# Fitting a nanobody to a tryptophan loop on a fungal START domain

A tryptophan sits in a greasy loop of this target, with a proline, a second tryptophan and a phenylalanine close by. Strands and helical residues make up the rest of the site. The protein is a coenzyme Q-binding protein COQ10 START domain-containing protein from Polyporaceae, and the sequence may cover just one domain.

Target sequence: MSSNAKSNLPPPSRAGVVIFYVTSDIDAPIEKVWVALTDFEKYPEWTIFVSDKAKNKLEDQMPTKGKYVYEETHMPPTMDDTVQRGSTVEEIIHFDDVTHRLAWRGVWPSWFLQDERWQVLSTTEDGRTLYESREVFGGIGAYLIKWFYHSKLMECFVTNAEALKSRCERQ

Starting nanobody: QVQLVESGGGLVQAGGSLRLSCAASGIIFSINTMAWYRQDPGKQRALVARIFINDFAKYDDSVKGRFTISRDNAKNTVHLQMNSLKPEDTAVYYCNAQGPRGLWQYWGQGTQVTVSS

The predicted pose of the binder on its target:
Amino acid sequence: MSSNAKSNLPPPSRAGVVIFYVTSDIDAPIEKVWVALTDFEKYPEWTIFVSDKAKNKLEDQMPTKGKYVYEETHMPPTMDDTVQRGSTVEEIIHFDDVTHRLAWRGVWPSWFLQDERWQVLSTTEDGRTLYESREVFGGIGAYLIKWFYHSKLMECFVTNAEALKSRCERQ
Amino acid sequence: QVQLVESGGGLVQAGGSLRLSCAASGIIFSINTMAWYRQDPGKQRALVARIFINDFAKYDDSVKGRFTISRDNAKNTVHLQMNSLKPEDTAVYYCNAQGPRGLWQYWGQGTQVTVSS
Repeated sequence: MSSNAKSNLPPPSRAGVVIFYVTSDIDAPIEKVWVALTDFEKYPEWTIFVSDKAKNKLEDQMPTKGKYVYEETHMPPTMDDTVQRGSTVEEIIHFDDVTHRLAWRGVWPSWFLQDERWQVLSTTEDGRTLYESREVFGGIGAYLIKWFYHSKLMECFVTNAEALKSRCERQ
Repeated sequence: QVQLVESGGGLVQAGGSLRLSCAASGIIFSINTMAWYRQDPGKQRALVARIFINDFAKYDDSVKGRFTISRDNAKNTVHLQMNSLKPEDTAVYYCNAQGPRGLWQYWGQGTQVTVSS
């Protein structure tokens, strides 16, 4: 166990077929990490998960429940823009500056794929920030992910968590 | 067996219009993100337009305002309306279908669009 912080994740809304969970222990204040995590316009500077800001505008700047995130990512992860990207769309289902929780879900028909991702922060005992990312997949499509995509998608989540850490610790 | 069959390409003079169509079979159309790509000789395929399962459309900057992508889930078709065509729009255009996060991808065989000056 690398941290004594209690998890800030709520219980999953569904049991799911496959669960991805990654953490990062970040040497930066929680509010600095939260700003980095929630400033979707700057995602292309540090993460493989690129958001199209056209759908995240509330006064064009703020994520809120009910807005959409359009993500493009490389599998395997890379910042090389010449590598073909996978695209997805997600609906924000939770955003809370006080509890430092951000969550979204896919818009797929529920018979096919139910995906729900939570990204949360908490303060460790030594004043560092614990980042937790959990994505739960259910439905028939989740078995395709489990059998054919698990390693690649886990690599993307790990890379994203490490990129957030590097971004926040550099300044 | 998945098939994506493009049609509607051809020769047109600059300023003209073409409507590309892509008929899909062998997939569950409504769970696929659909797109049109173009390929210039010696280059990789480049995104022209994408339409997501919630009908939001995204365009390359060079075609915004001139091209419109649309989908018809009842007919399993995706279309690209190409207006105000320029010679630089000349390319082979490919239909693309994509699963969640690119879990699968399917390509058509392409249709030639040629815009003469």

Every structure and binding outcome here was computed, and nothing was measured. A script chose the replacements, and each design was compared with the baseline, the best design up to that point. Numbering runs sequentially along each chain, with no antibody scheme.

## The strands and the Trp108 loop

The first design combined F56L and L103G. The binder's Phe56, in CDR2, had rested on target Tyr70, while Leu103, in CDR3, lay against the target's helical Leu144 and Tyr149. Carrying both, the binder was predicted to bind far worse than the baseline. No reliable binding arrangement emerged, so there were no new contacts to read. Shrinking hydrophobic side chains in separate loops may have removed too much support.

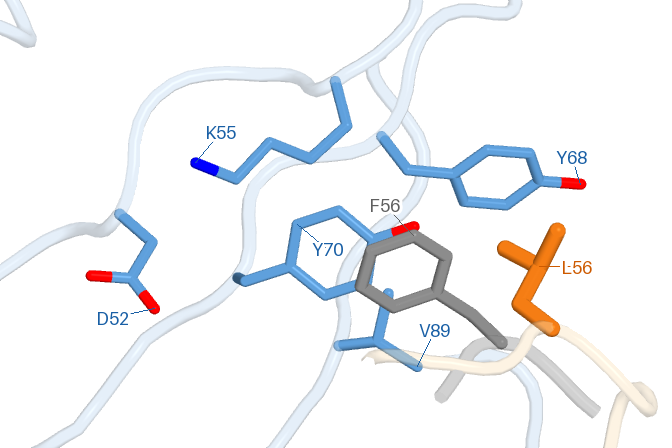
F56L near target Tyr68, Tyr70 and Val89, with the old side chain gray, the new one orange and target residues blue. Here and below, any dashes link polar atoms that lie close in one sampled model; the text follows the consensus of the predictions, so the two can differ.

Next came I53T and F56M, both in CDR2, where Ile53 had touched target Val107 and Trp108, and Phe56 target Tyr70. This variant performed better than the baseline in the prediction. Thr53 hydrogen-bonded to the backbone of Val107 and lay against Trp108 and Pro109, while Met56 reached the target's Tyr68 and Val89. Threonine offers both a hydroxyl and a methyl, which plausibly suits a greasy loop with an available backbone. Neither replacement could take sole credit, and both entered the baseline.

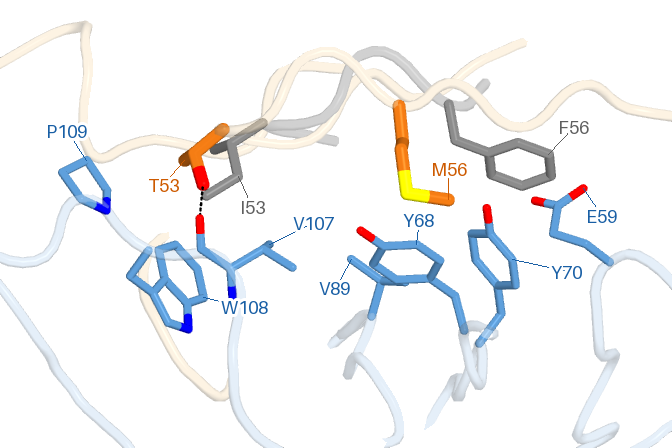
I53T and F56M with target Tyr68, Val89, Val107, Trp108 and Pro109.

I28D and P100F changed CDR1's Ile28, which leaned on target Trp111, and CDR3's Pro100, which sat against target Trp108, Phe112 and Leu113. Adding the pair was expected to weaken binding. Asp28 only grazed Trp111. Phe100 reached further into the target, to Asp115, Phe137 and Leu153, but left Phe112, and the binder's Arg101 ended up near the like-charged target Arg117. Either a charge beside an aromatic ring or a crowded CDR3 could have been responsible.

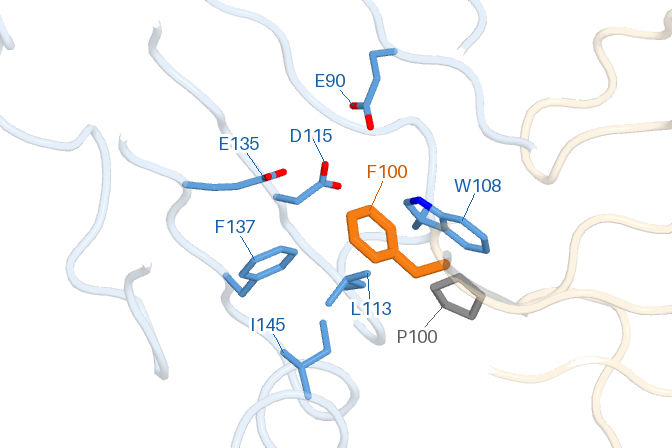
P100F among target Trp108, Leu113, Asp115 and Phe137.

N54F replaced a CDR2 asparagine that touched target Val107. Relative to the baseline, predicted affinity fell. Phe54 kept Val107 and added the target's Tyr68 and Val89, although the binder's Leu103 came away from target Leu144. The local contacts did not explain the decline.

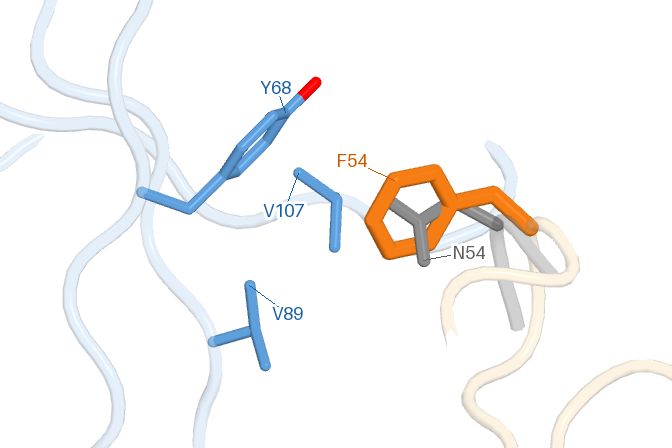
N54F beside target Tyr68, Val89 and Val107.

## CDR3 and the helical face

G99I and R101W both lay in CDR3. Gly99 had brushed target Trp108, and Arg101 had touched target Met75 while forming salt bridges with Glu90, Asp115 and Glu135. Given these replacements, the variant was expected to fall far short of the baseline. Ile99 found no consistent partner, and Trp101 traded the salt bridges for the target's Phe137 and Ile145, keeping Met75. Lost charge pairing might have mattered, but so might a branched side chain where glycine had let the loop bend.

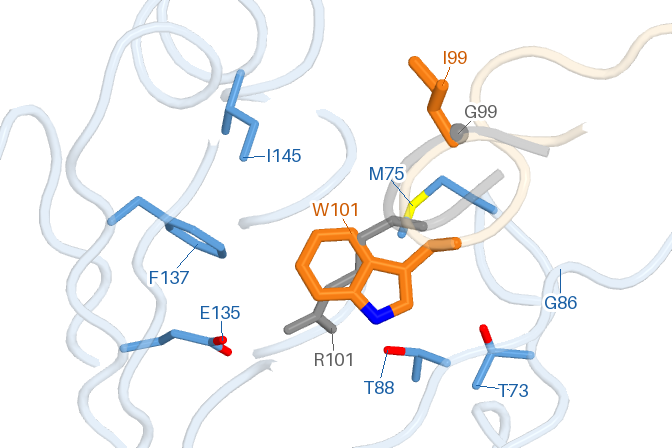
R101W and G99I with target Met75, Glu135, Phe137 and Ile145.

Another design brought together F52Y, R101Y and L103F. The binder's Phe52 had covered target Tyr70, Thr88 and Val89, Arg101 held its salt bridges, and Leu103 met target Leu144 and Tyr149. With this trio, the binder was predicted to bind better than the baseline. Tyr52 added a hydrogen bond to target Ser87. Tyr101 settled against the target's Thr73, Phe137 and Leu153, and Phe103 against Met75, Ile145 and Tyr149. The salt bridges were apparently dispensable when rings could fill this largely hydrophobic region, though the individual contributions were unresolved. All three replacements were carried forward.

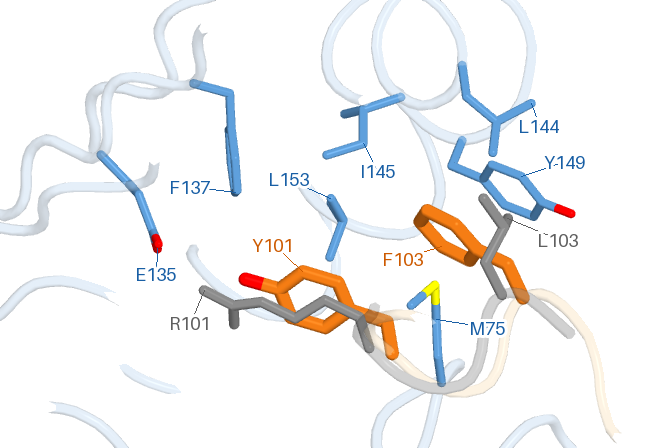
R101Y and L103F with target Met75, Phe137, Ile145, Tyr149 and Leu153.

## Along the loop and the Ser87 strand

I31F, T53I and G102L touched every CDR. Ile31 had lain against target Pro109, Trp111 and Phe112, Thr53 bonded to the target's Val107 backbone, and Gly102 skimmed target Gln84, Arg85 and Gly86. Against the target, the variant performed far worse than the baseline in the prediction. Phe31 kept the same partners, Ile53 gave up the hydrogen bond, and Leu102 pressed onto the strand. Elsewhere, the binder's Ile28 left Trp111, Tyr101 left target Thr73 and Phe103 left target Met75. Added bulk probably nudged the binder's loops out of place.

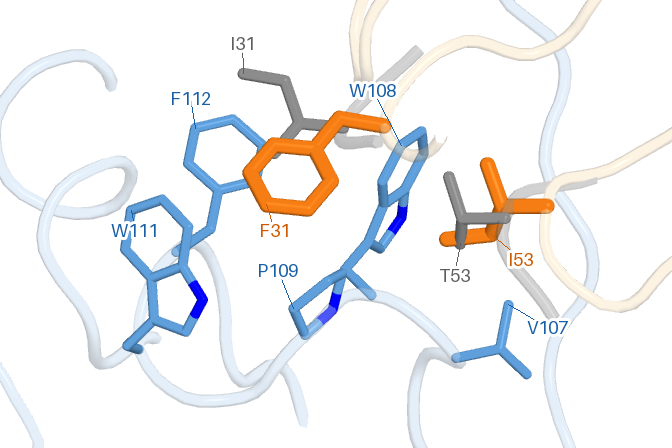
I31F and T53I along target Val107, Trp108, Pro109, Trp111 and Phe112.

Y52T acted alone on the CDR2 tyrosine spanning target Tyr70, Ser87, Thr88 and Val89. The replacement was expected to make binding weaker. Thr52 reached only Val89, and the bond to Ser87 disappeared. A hydroxyl on a short side chain seemed a poor substitute for a ring broad enough to lie across the strands.

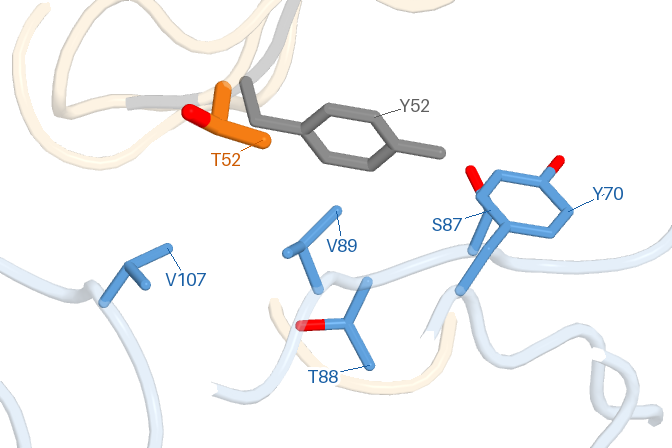
Y52T facing target Tyr70, Ser87, Thr88 and Val89.

I28T, T53S and Y101S put small polar residues where the binder's Ile28 had met target Trp111, Thr53 the target's Val107 to Pro109 stretch, and Tyr101 target Thr73, Phe137 and Leu153. Predicted affinity dropped far below the baseline. The nanobody adopted a different pose, with Thr28 and Ser101 lacking stable partners and Ser53 just brushing target His150 and Met154. Stripping nonpolar surface from all the CDRs likely left too little to hold the original arrangement.

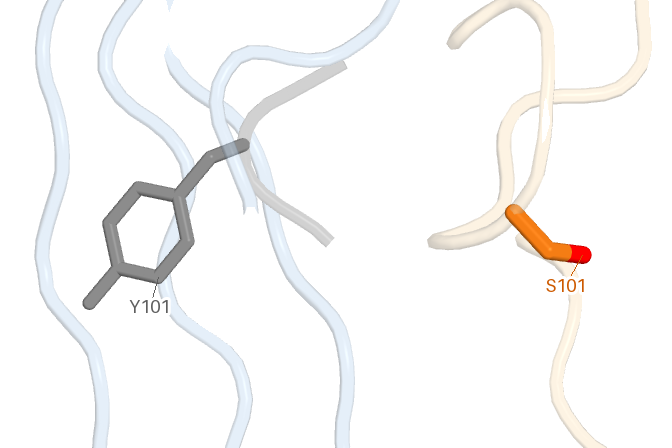
Y101S, with the old binder laid onto the new pose and no target residue near enough to draw.

T33V changed a CDR1 threonine that only grazed target Ser87 and Trp108. The variant was expected to surpass the baseline. Val33 made firmer contact with Trp108. Valine has nearly threonine's shape, with a methyl in place of the hydroxyl, so it probably gave the indole ring a nonpolar neighbor without demanding more room. It joined the baseline.

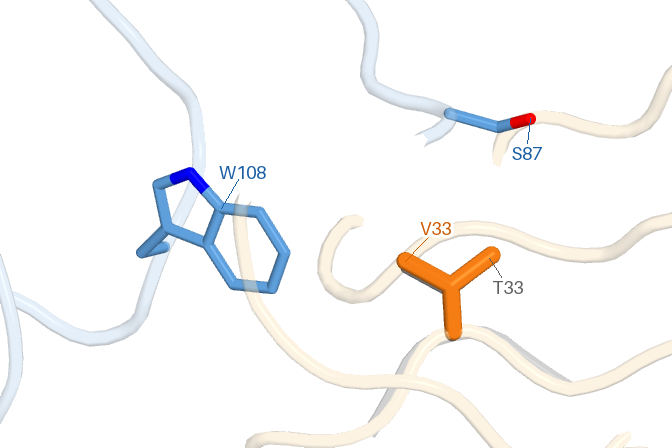
T33V next to target Ser87 and Trp108.

## Between the loop and the helices

P100L and F103W enlarged the binder's Pro100, still against target Trp108, Phe112 and Leu113, and Phe103, now against target Met75, Ile145, Tyr149 and Leu153. Carrying them, the binder was predicted to bind worse than the baseline. Leu100 kept proline's partners and added Ile145, but Trp103 lost Leu153 and the binder's Tyr101 lost target Phe137. The larger side chains may have kept CDR3 from seating as closely.

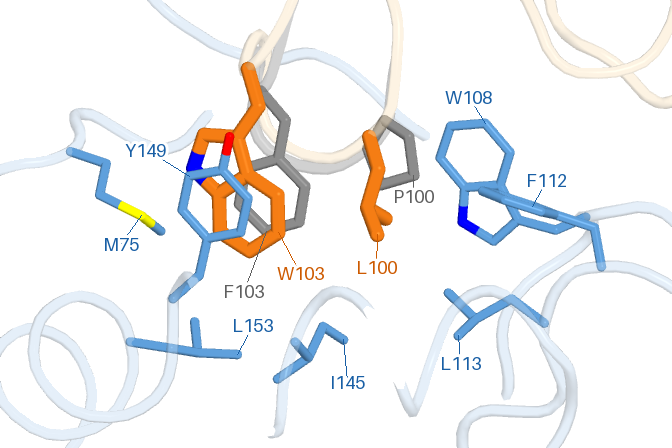
F103W and P100L with target Met75, Trp108, Phe112, Ile145 and Tyr149.

Y52H, P100F and Y101E came next. The binder's Tyr52 had covered target Tyr70 and the Ser87 strand, and Pro100 the Trp108 loop. Tyr101 had touched target Thr73, Phe137 and Leu153, with a backbone hydrogen bond to Gln84. This variant's modelled performance was far worse than the baseline's. His52 left Tyr70 for the target's Val107 and Trp108, keeping Val89, while Phe100 added target Ile145 and Glu101 touched only target Tyr149. A carboxylate was plausibly ill suited to a region with both hydrophobic and acidic residues, though the other replacements could have contributed.

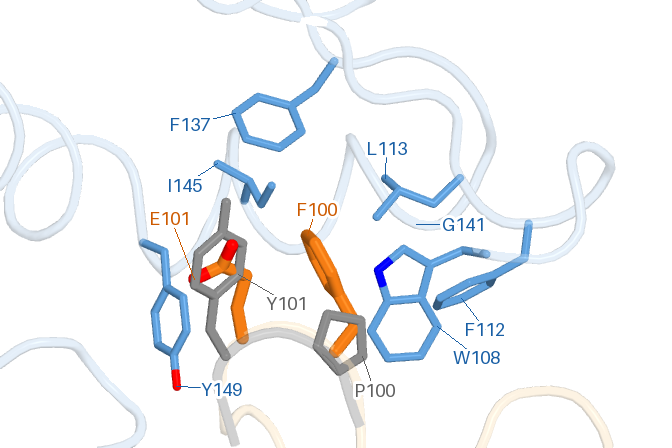
Y101E and P100F with target Trp108, Phe112, Phe137, Ile145 and Tyr149.

P100T isolated the CDR3 proline that nestled against target Trp108, Phe112 and Leu113. This replacement alone was expected to make binding much weaker. Thr100 retained Trp108 and Leu113 but lost Phe112. Since designs with larger residues here had also declined, even when they kept that contact, proline may have mattered for shaping the loop as well as for its nonpolar surface.

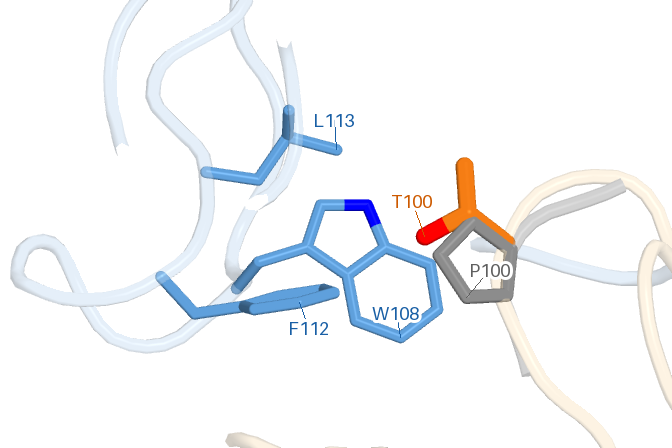
P100T against target Trp108, Phe112 and Leu113.

## The rim of the interface

I31F returned on its own, replacing the CDR1 isoleucine that touched target Trp111 and Phe112. Predicted affinity was lower than the baseline's. Phe31 met the same residues, but the binder's Ile28 lost Trp111, just as in the earlier design containing I31F. The ring apparently displaced a neighbor without gaining a new partner.

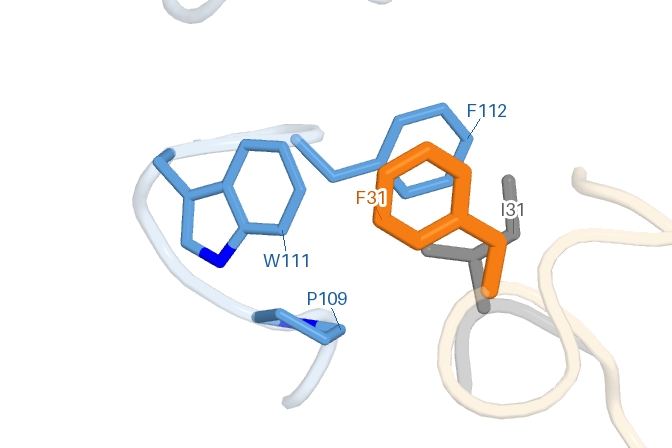
I31F beside target Pro109, Trp111 and Phe112.

W104Y altered a CDR3 tryptophan in only glancing contact with target Phe112 and Leu144. The variant was expected to fall short of the baseline. Tyr104 had no lasting target contact, although new hydrogen bonds appeared elsewhere, including one from the binder's Tyr101 to target Glu135. The contacts offered little explanation, and the tryptophan may have been supporting CDR3 itself.

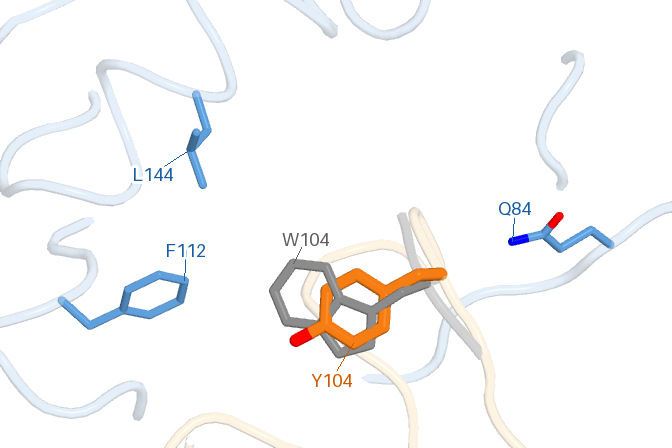
W104Y near target Gln84, Phe112 and Leu144.

R50F, Y52W and P100V spanned CDR2 and CDR3. Arg50 had formed a salt bridge with target Glu72 and a hydrogen bond with Ser87, Tyr52 had covered target Tyr70 and the Ser87 strand, and Pro100 the Trp108 loop. So modified, the binder was predicted to bind worse than the baseline. Phe50 touched Tyr70 and Ser87 without either polar interaction, Trp52 lost Ser87, and Val100 lost target Phe112. The binder's Ala57 also lost its backbone bond to Tyr70. Extra aromatic surface seemingly could not repay these losses, though no single replacement could be blamed.

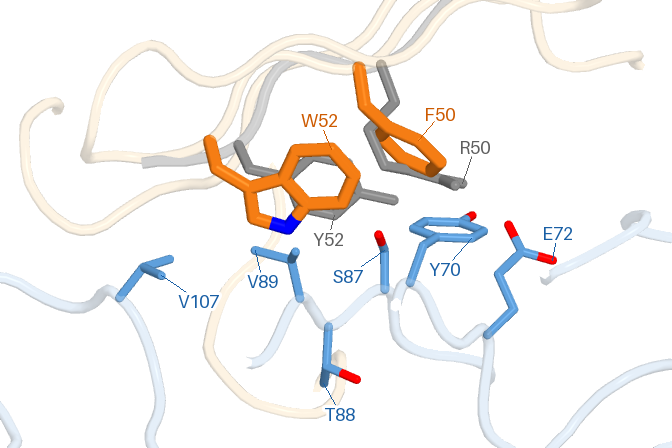
Y52W and R50F with target Tyr70, Glu72, Ser87, Thr88 and Val89.

## What this target wants

The best design carried T33V, F52Y, I53T, F56M, R101Y and L103F. It had a confidently modelled interface and was predicted to bind far better than the starting nanobody.

Final sequence: QVQLVESGGGLVQAGGSLRLSCAASGIIFSINVMAWYRQDPGKQRALVARIYTNDMAKYDDSVKGRFTISRDNAKNTVHLQMNSLKPEDTAVYYCNAQGPYGFWQYWGQGTQVTVSS

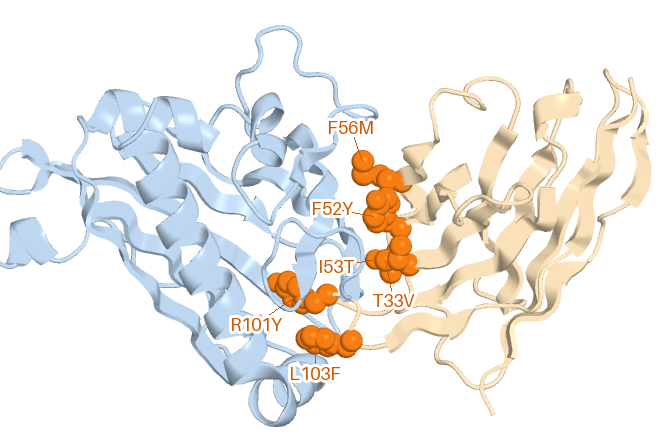
The whole final complex, with the target pale blue, the binder pale orange and side chains that differ from the start as orange spheres.

At the target's Trp108 loop, the predictions favored compact nonpolar side chains: the binder's Ile28 and Ile31 by Trp111, and Val33 and Pro100 on Trp108. Thr53 added a hydrogen bond to that loop's backbone.

Across the strands, they favored a broad ring at binder position 52 and a flexible methionine at 56. Arg50 paired with target Glu72 and Lys58 with target Asp52, though neither was tested alone. Toward the target's Met75, Phe137 and helical residues, the preferred combination was Tyr101 and Phe103, with Gly99, Gly102 and Trp104 retained around them.

The predictions argued against phenylalanine at binder positions 31 and 54, a short side chain at 52, and replacing Pro100. Designs with small or acidic residues at 28 or 101 also fared poorly, always alongside other changes. Hydrophobic surface appeared to help where it fitted without dislodging its neighbors.